Substitutions in an antibody Fv against a CENP-V/GFA domain-containing protein

The target is a CENP-V/GFA domain-containing protein from Agaricomycetes.

Target sequence: MSCTSTSEIYRGGCYCGRISYAVTGKPILSAYCHCTQCQSIKAAVFSHTIHFPGSSFSWTHNAAMDVYHRKPGQDRYRCANCGTVVACYNTESNEWSVYGGQIERDEAGKIKHWELLKPTAHIFYDTRMLDVLDDLGKWDGYENSSNRIS

Starting Fv, numbered sequentially along each chain: VH: QVQLVESGGGVVRPGRSLRLSCAASGFTFDEYNMNWVRQAPGKGLEWVAYIISGGIDSYYRDSVKGRFTISRDDSKNTLYLQMNSLRTEDTAVYYCARIDFPPPSEYTSSNALDVWGLGTTVTVSS VL: DIVMTQSPLSLSVTPGEPASISCRSSQSLSFSNVKGLLDWYLQKPGHSPQLLIYLASERASGVPDRFSGSGSGTEYTLKISRVEAEDVGVYYCMQALEISRTFGQGTKLEIK

Structure prediction before any mutation:
Amino acid sequence: MSCTSTSEIYRGGCYCGRISYAVTGKPILSAYCHCTQCQSIKAAVFSHTIHFPGSSFSWTHNAAMDVYHRKPGQDRYRCANCGTVVACYNTESNEWSVYGGQIERDEAGKIKHWELLKPTAHIFYDTRMLDVLDDLGKWDGYENSSNRIS
Amino acid sequence: QVQLVESGGGVVRPGRSLRLSCAASGFTFDEYNMNWVRQAPGKGLEWVAYIISGGIDSYYRDSVKGRFTISRDDSKNTLYLQMNSLRTEDTAVYYCARIDFPPPSEYTSSNALDVWGLGTTVTVSS
Amino acid sequence: DIVMTQSPLSLSVTPGEPASISCRSSQSLSFSNVKGLLDWYLQKPGHSPQLLIYLASERASGVPDRFSGSGSGTEYTLKISRVEAEDVGVYYCMQALEISRTFGQGTKLEIK
């Protein structure tokens, strides 16, 4: 196996394409998050959240950006045209959160570079809306820094 | 003072190469996305290429795809345009231009080309 | 590509009189609470372009208030309330909706 790393570009954005970004490098975290905030903000059973360092993220196009300032240092970005929530920036950690379902897909409709982006765990699992019967660890907080439920 | 200064233009024969440079000063260059825009003699403005912050990704007009490469060196505050296989229709004044994107702690965005360079002339002729 | 069409292509104005330039896009540049991702630029003789108006109606820093932009959808207008000698040049509209920006043909403004 080669020890030489190759940076992949992960392109994502909103449903209508008017907001897009590029991220590169190794994710800090990739997980299925079951917390109640993710459920409410994204209207979803759980969210595939992927965290990157601030230096790894760049906006590609911003034709329709709308920002929700939940509190100082937590900015949530969405498309003002199609309503898609696309990213969150945390100034304390200098991290961007992006969402796996919005990453560029190949011609077969699969998420490009899935092996590099796929989740390693379910996090904040106590507030789950369903039991997920996969082989990923289930944690009551963040992976490797909380209690493993299963 | 926010400033962009292009260089590297000249007169070349078709099929040759040129590399344009754009020196940036007076702002945090590595936080901004950058464009090249050109203007043929007596004609209007035409977008050529776009590169995002960090140089992670780039975009081109169809007529230059595969021949031109936009790049940036953020340590030198410099934008580049490598132009290969030049054609007579590439004859133009080439401008670099900055997109007005907010710093990470702000969300104001106009997507406008708010700062333009002085331009550098490229002439491709037999 | 989004086609941008300007009219008139040439305009001759007596100093102190108003001027108006129209720009039409082949598709809407508006959405939600944004009137348009439409810019206006002025290129004075022998100079590079400069931003005048962005987001259809917002004046760029340092641009005199005699310049104003309006419109939405596919129809946009730049107005100069009182033309001055320094306003001579070519005016371009540009759509900023797509990465592949496109400009109008330009409107040359001259003084009578």

All structures and binding effects described here are computed predictions, and none has been measured.

Problem. VH S53 hydrogen-bonds through its backbone to target S58, VL F31 lies against target A63, A64, A80 and N81, and VL I99 contacts target H61. What does VH S53M with VL F31N/I99F do?

Solution. Predicted binding is far weaker, so the starting design remains the template. No reliable pose emerges. Losing the broad aromatic contact of VL F31 may matter, but the three substitutions cannot be separated.

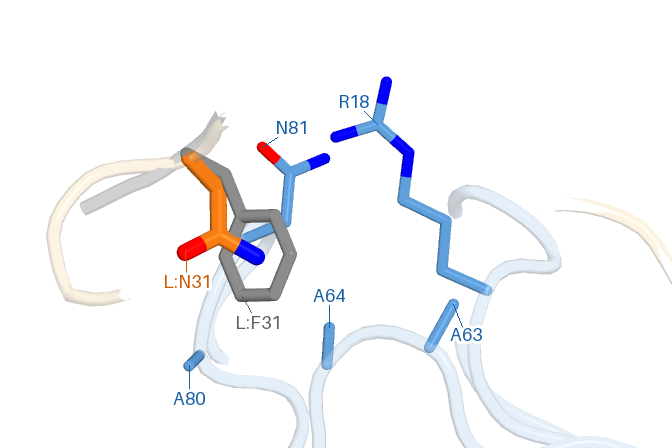
VL F31N near target R18, A63, A64, A80 and N81, with the old side chain gray, the new one orange and the target residues blue. Throughout, dashed lines are the polar contacts of just the one model drawn; the text goes by what most predictions agree on, which may be fewer bonds.

Problem. VH D57, in CDR-H2, forms a salt bridge with target R11. How does VH D57M fare?

Solution. It is predicted to be strongly deleterious, and the Fv cannot be placed with confidence. Methionine has no charge to pair with arginine, which suggests that the salt bridge is an anchor.

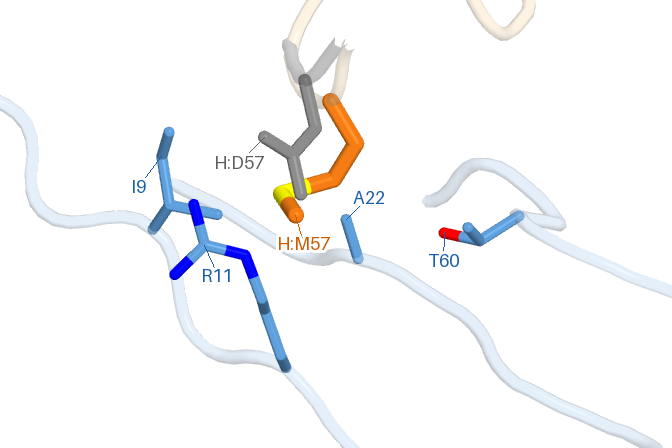
VH D57M beside target I9, R11, A22 and T60.

Problem. In CDR-H3, VH F101 rests on target W59 and N62, and VH Y107 on target V67 and H69. VL A96 grazes target H61 and A63. What follows from VH F101M/Y107R with VL A96N?

Solution. Predicted affinity is higher, and this candidate becomes the template. VH M101 keeps the contact with target W59, VH R107 makes a backbone-to-backbone hydrogen bond with target V67, and VL N96 remains peripheral. Nearby, VH T108 now meets target A64 and bonds to target D66, and VH S109 bonds to the backbone of target N62, while VL F31 leaves target A63. A reseated CDR-H3 may explain the gain, though no single substitution can be credited.

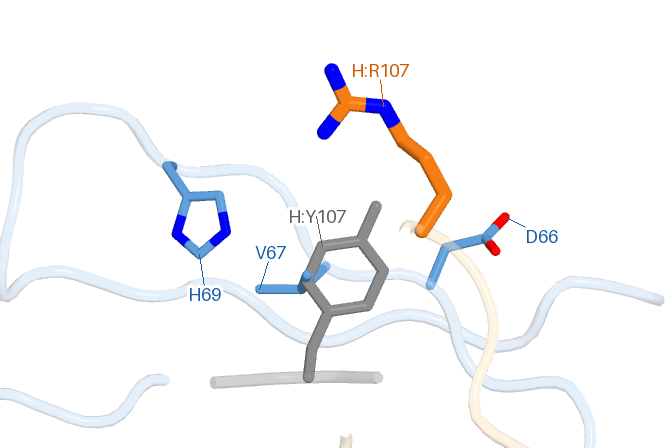
VH Y107R beside target D66, V67 and H69.

Problem. VH R107 has that backbone bond to target V67, VL L37 contacts target A63 and A64, and VL I99 contacts target H61. What about VH R107W with VL L37M/I99H?

Solution. The modelled interaction gets much weaker. With no dependable pose, the cause is unclear, although a bulky indole and two reshaped aliphatic contacts could each disturb the fit.

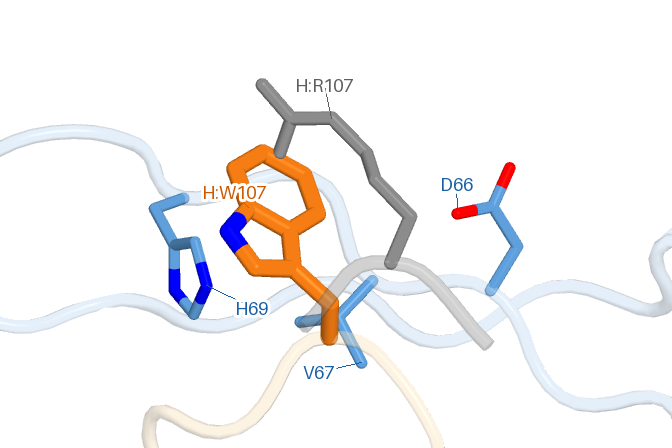
VH R107W with target D66, V67 and H69.

Problem. VH I56, in CDR-H2, sits against target I9 and T24. What is the effect of VH I56E?

Solution. The substitution is computed to be highly unfavorable, leaving no convincing arrangement of the complex. Glutamate probably pays a price for shedding water at a patch that suits a nonpolar side chain.

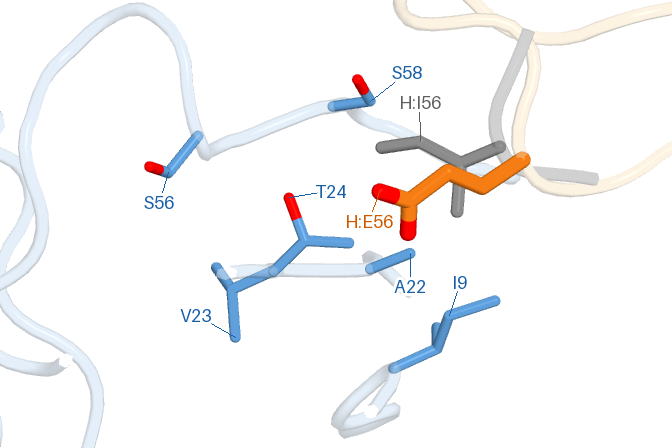
VH I56E among target I9, A22, T24 and S58.

Problem. VH I52 contacts target S58, VH S109 hydrogen-bonds to the target backbone at N62, A64 and M65, and VL F31 covers target R18, A64 and N81. How does VH I52Q/S109A with VL F31V compare?

Solution. Predicted affinity is far lower, and the binding mode is unresolved. Alanine removes a bonding hydroxyl, valine offers less surface than phenylalanine, and glutamine makes a nonpolar contact polar. Any of these could contribute.

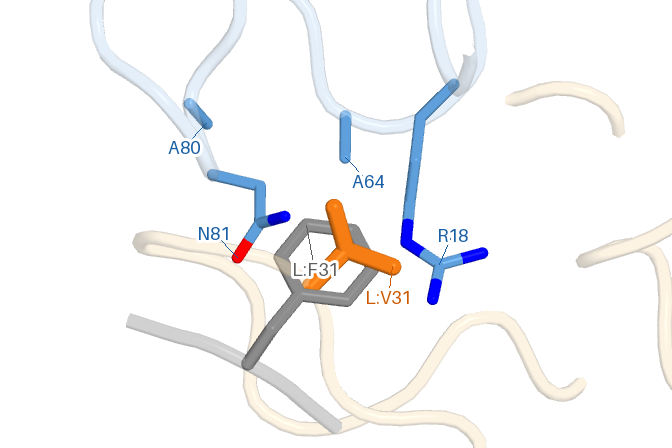
VL F31V near target R18, A64, A80 and N81.

Problem. VH Y50 bonds to the backbone of target T60, VH T108 touches target A64 and bonds to target D66, and VH S110 skims target A63. What does VH Y50R/T108I/S110R bring?

Solution. This candidate is predicted to be severely deleterious and has no trustworthy pose. Two bonding hydroxyls disappear while two long, charged side chains arrive, and either change might be responsible.

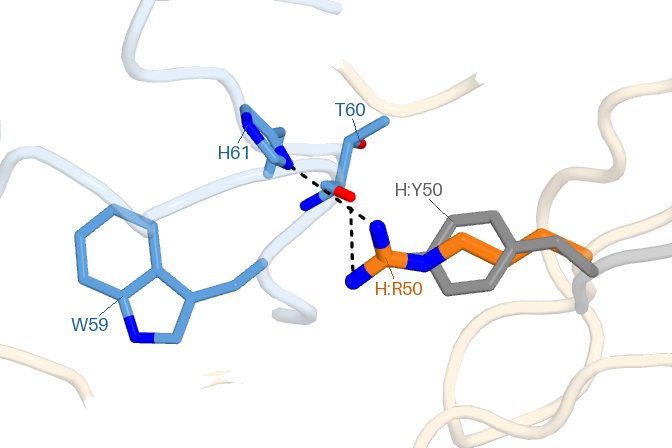
VH Y50R beside target W59, T60 and H61.

Problem. VH D57 pairs with target R11, VL S32 bonds to the backbone of target N81, and VL E98 brushes target H61. What happens with VH D57F and VL S32Q/E98K?

Solution. Predicted binding is much weaker, and new contacts cannot be assigned. Removing the acid opposite target R11 is a plausible cause, as with VH D57M, though the VL substitutions may add to it.

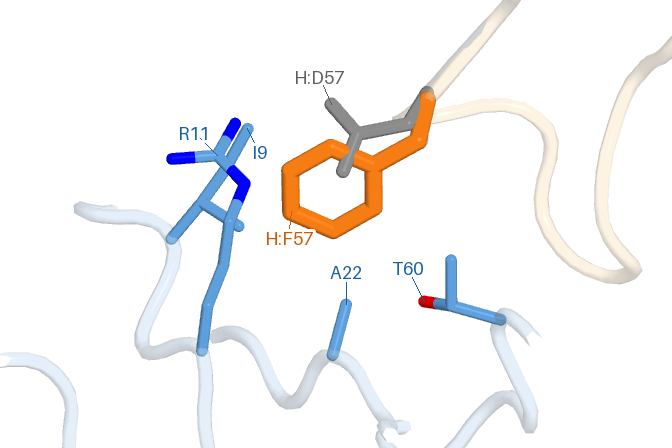
VH D57F with target I9, R11, A22 and T60.

Problem. VL S32, in CDR-L1, hydrogen-bonds to the backbone of target N81. What does VL S32K do alone?

Solution. It is predicted to be neutral, and the template is kept. The lysine gives up the bond and only grazes target A80, so that bond appears dispensable.

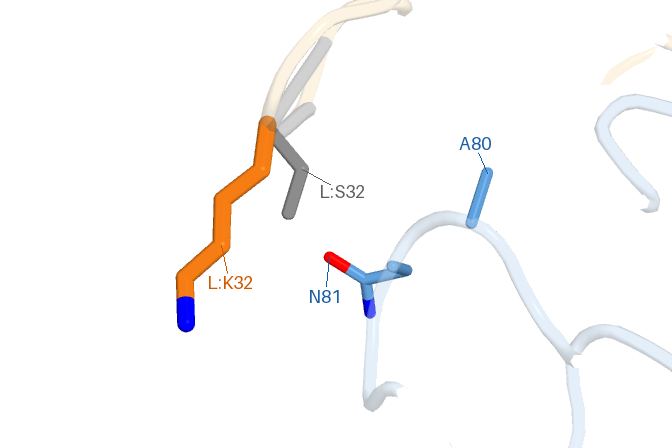
VL S32K beside target A80 and N81.

Problem. VH G54, in CDR-H2, makes only glancing contact with target S58. How does VH G54Y fare?

Solution. Predicted affinity is about unchanged, and the substitution is not carried forward. The tyrosine lies against target S55. VH I56 trades target I9 for target A22, S56 and F57, and VH T108 loses its bond to target D66. There seems to be room for a large side chain, with gains and losses roughly cancelling.

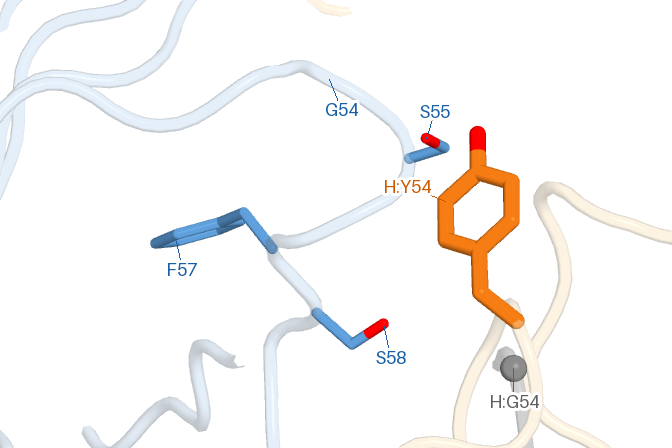
VH G54Y near target G54, S55, F57 and S58.

Problem. VH I56 contacts target I9 and T24. In CDR-L3, VL N96 lightly touches target H61 and A63, and VL I99 rests on target H61. What comes of VH I56N with VL N96T/I99F?

Solution. The combination is computed to be very unfavorable, with no credible pose. A polar replacement for VH I56 and the substitution VL I99F have each appeared in an earlier poor candidate, so both are suspects, but neither is isolated here.

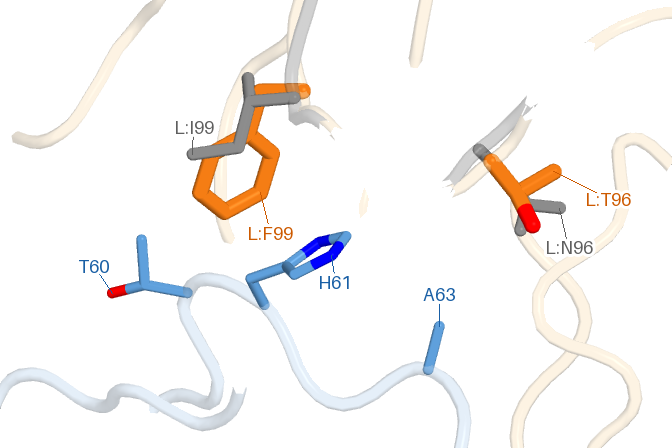
VL N96T/I99F beside target T60, H61 and A63.

Problem. VH G54 has no side chain and scarcely reaches target S58. How does VH G54K fare?

Solution. The modelled interaction gets far stronger, and this candidate becomes the template. The lysine lies along target S55 and hydrogen-bonds to the backbone of target F57. VH I56 gains contact with target F57, and VH P104 with target Y77. VH S109 shifts its bond from the backbone of target N62 to the side chain and loses a backbone bond with target M65, while VH T108 releases target D66. Since tyrosine also reaches target S55 without benefit, the likely difference is lysine's flexible reach to a backbone carbonyl.

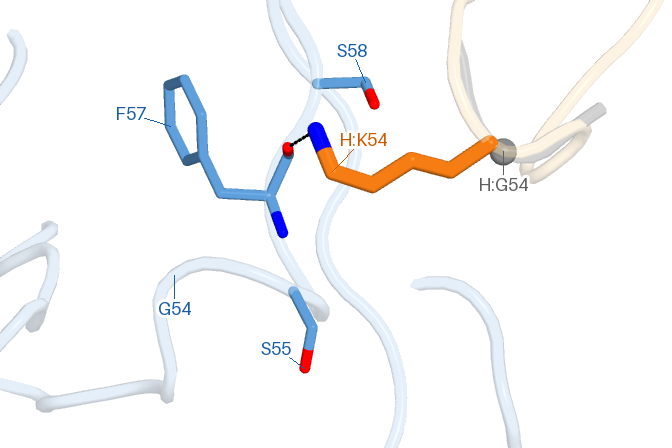
VH G54K near target G54, S55, F57 and S58.

Problem. VH I52 contacts target S58, VH P104 rests on target Y77, and VL S32 now only brushes target A80 and N81. What does VH I52M/P104A with VL S32D do?

Solution. Predicted affinity is much lower. VH M52 spreads over target A22, S58 and T60, VH A104 bonds through its backbone to target Y77, and VL D32 makes no consistent contact. Meanwhile, VH K54 and VH N111 lose their bonds to the target backbone at F57 and N62, respectively. Those losses may outweigh the added packing.

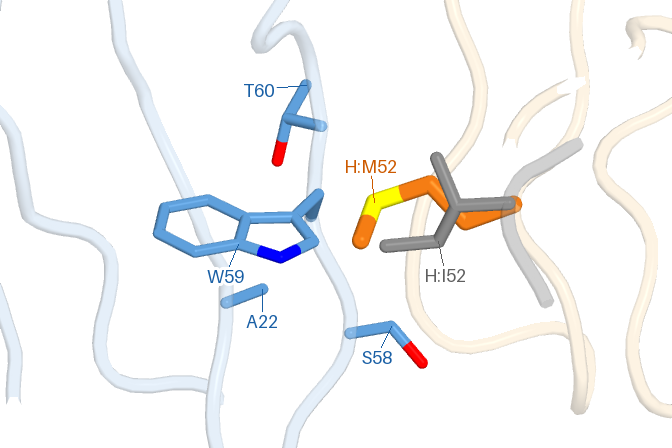
VH I52M among target A22, S58, W59 and T60.

Problem. VH D57 pairs with target R11, VH S109 bonds to target N62, and VL N33 grazes target A80. What about VH D57E/S109F with VL N33F?

Solution. Predicted binding is far weaker. VH E57 keeps the salt bridge and contacts target I9, VH F109 meets target M65 and Y77, and VL F33 meets target D66 and A80. However, VH I56 leaves target F57, VH P104 leaves target Y77, and VL V34 leaves target A64. The new rings may displace their neighbors, and the serine's bond is gone, but the individual effects are unknown.

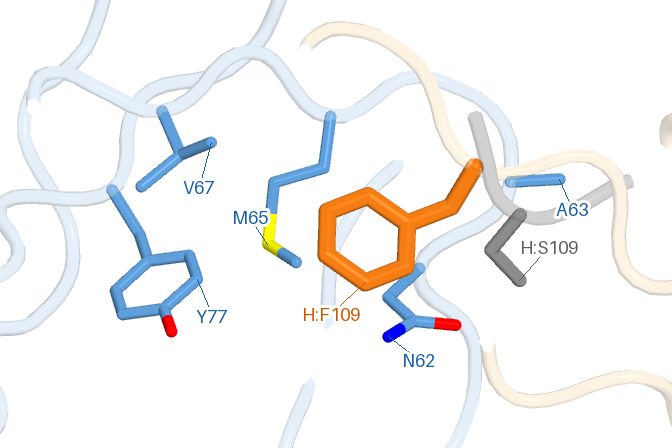
VH S109F near target N62, M65, V67 and Y77.

Problem. VH K54 lies along target S55 and bonds to the backbone of target F57. What is the effect of VH K54L?

Solution. It is computed to be unfavorable, so the template keeps lysine. Leucine contacts target A22, S56, F57 and S58, and CDR-H3 gains contacts with target N62 and H69. Yet VH I56 loses target T24 and F57, and VH P104 loses target Y77. Leucine's side chain cannot donate a hydrogen bond, which supports the inference that packing alone does not replace lysine's amine.

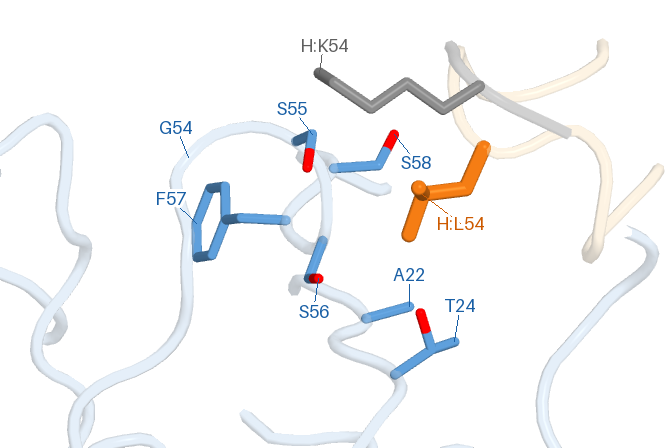
VH K54L among target A22, S55, S56, F57 and S58.

The best design carries VH G54K/F101M/Y107R and VL A96N. Its predicted binding is far stronger than that of the starting design, and its interface is modelled with moderate confidence.

Final sequence: VH: QVQLVESGGGVVRPGRSLRLSCAASGFTFDEYNMNWVRQAPGKGLEWVAYIISKGIDSYYRDSVKGRFTISRDDSKNTLYLQMNSLRTEDTAVYYCARIDMPPPSERTSSNALDVWGLGTTVTVSS VL: DIVMTQSPLSLSVTPGEPASISCRSSQSLSFSNVKGLLDWYLQKPGHSPQLLIYLASERASGVPDRFSGSGSGTEYTLKISRVEAEDVGVYYCMQNLEISRTFGQGTKLEIK

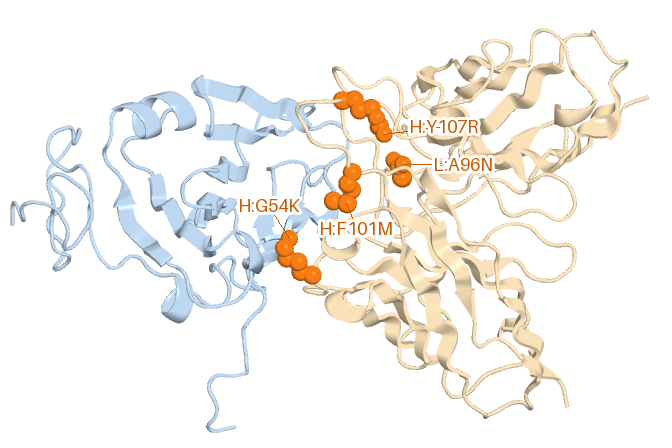
The whole final complex, with the target pale blue, the binder pale orange and the side chains that differ from the start as orange spheres.

The predictions favor a binder that hydrogen-bonds along the target from F57 to A63, often to the backbone. VH N33, Y50, S53, K54, S109 and N111 supply such bonds, as does the backbone of VL N96. The clearest preferences, each tested by a single substitution, lie in CDR-H2: a long, flexible donor at VH 54 for target F57, a nonpolar side chain at VH 56 for target I9 and T24, and an acid at VH 57 for target R11.

Less directly, the predictions favor keeping the aromatic VL F31, the aliphatic VH I52, VL L37 and VL I99, the proline at VH 104 and a small hydroxyl at VH 109, all changed only in combinations. They argue against removing the charge at VH 57, making VH 56 polar, or adding hydrophobic contact at the expense of the central hydrogen bonds.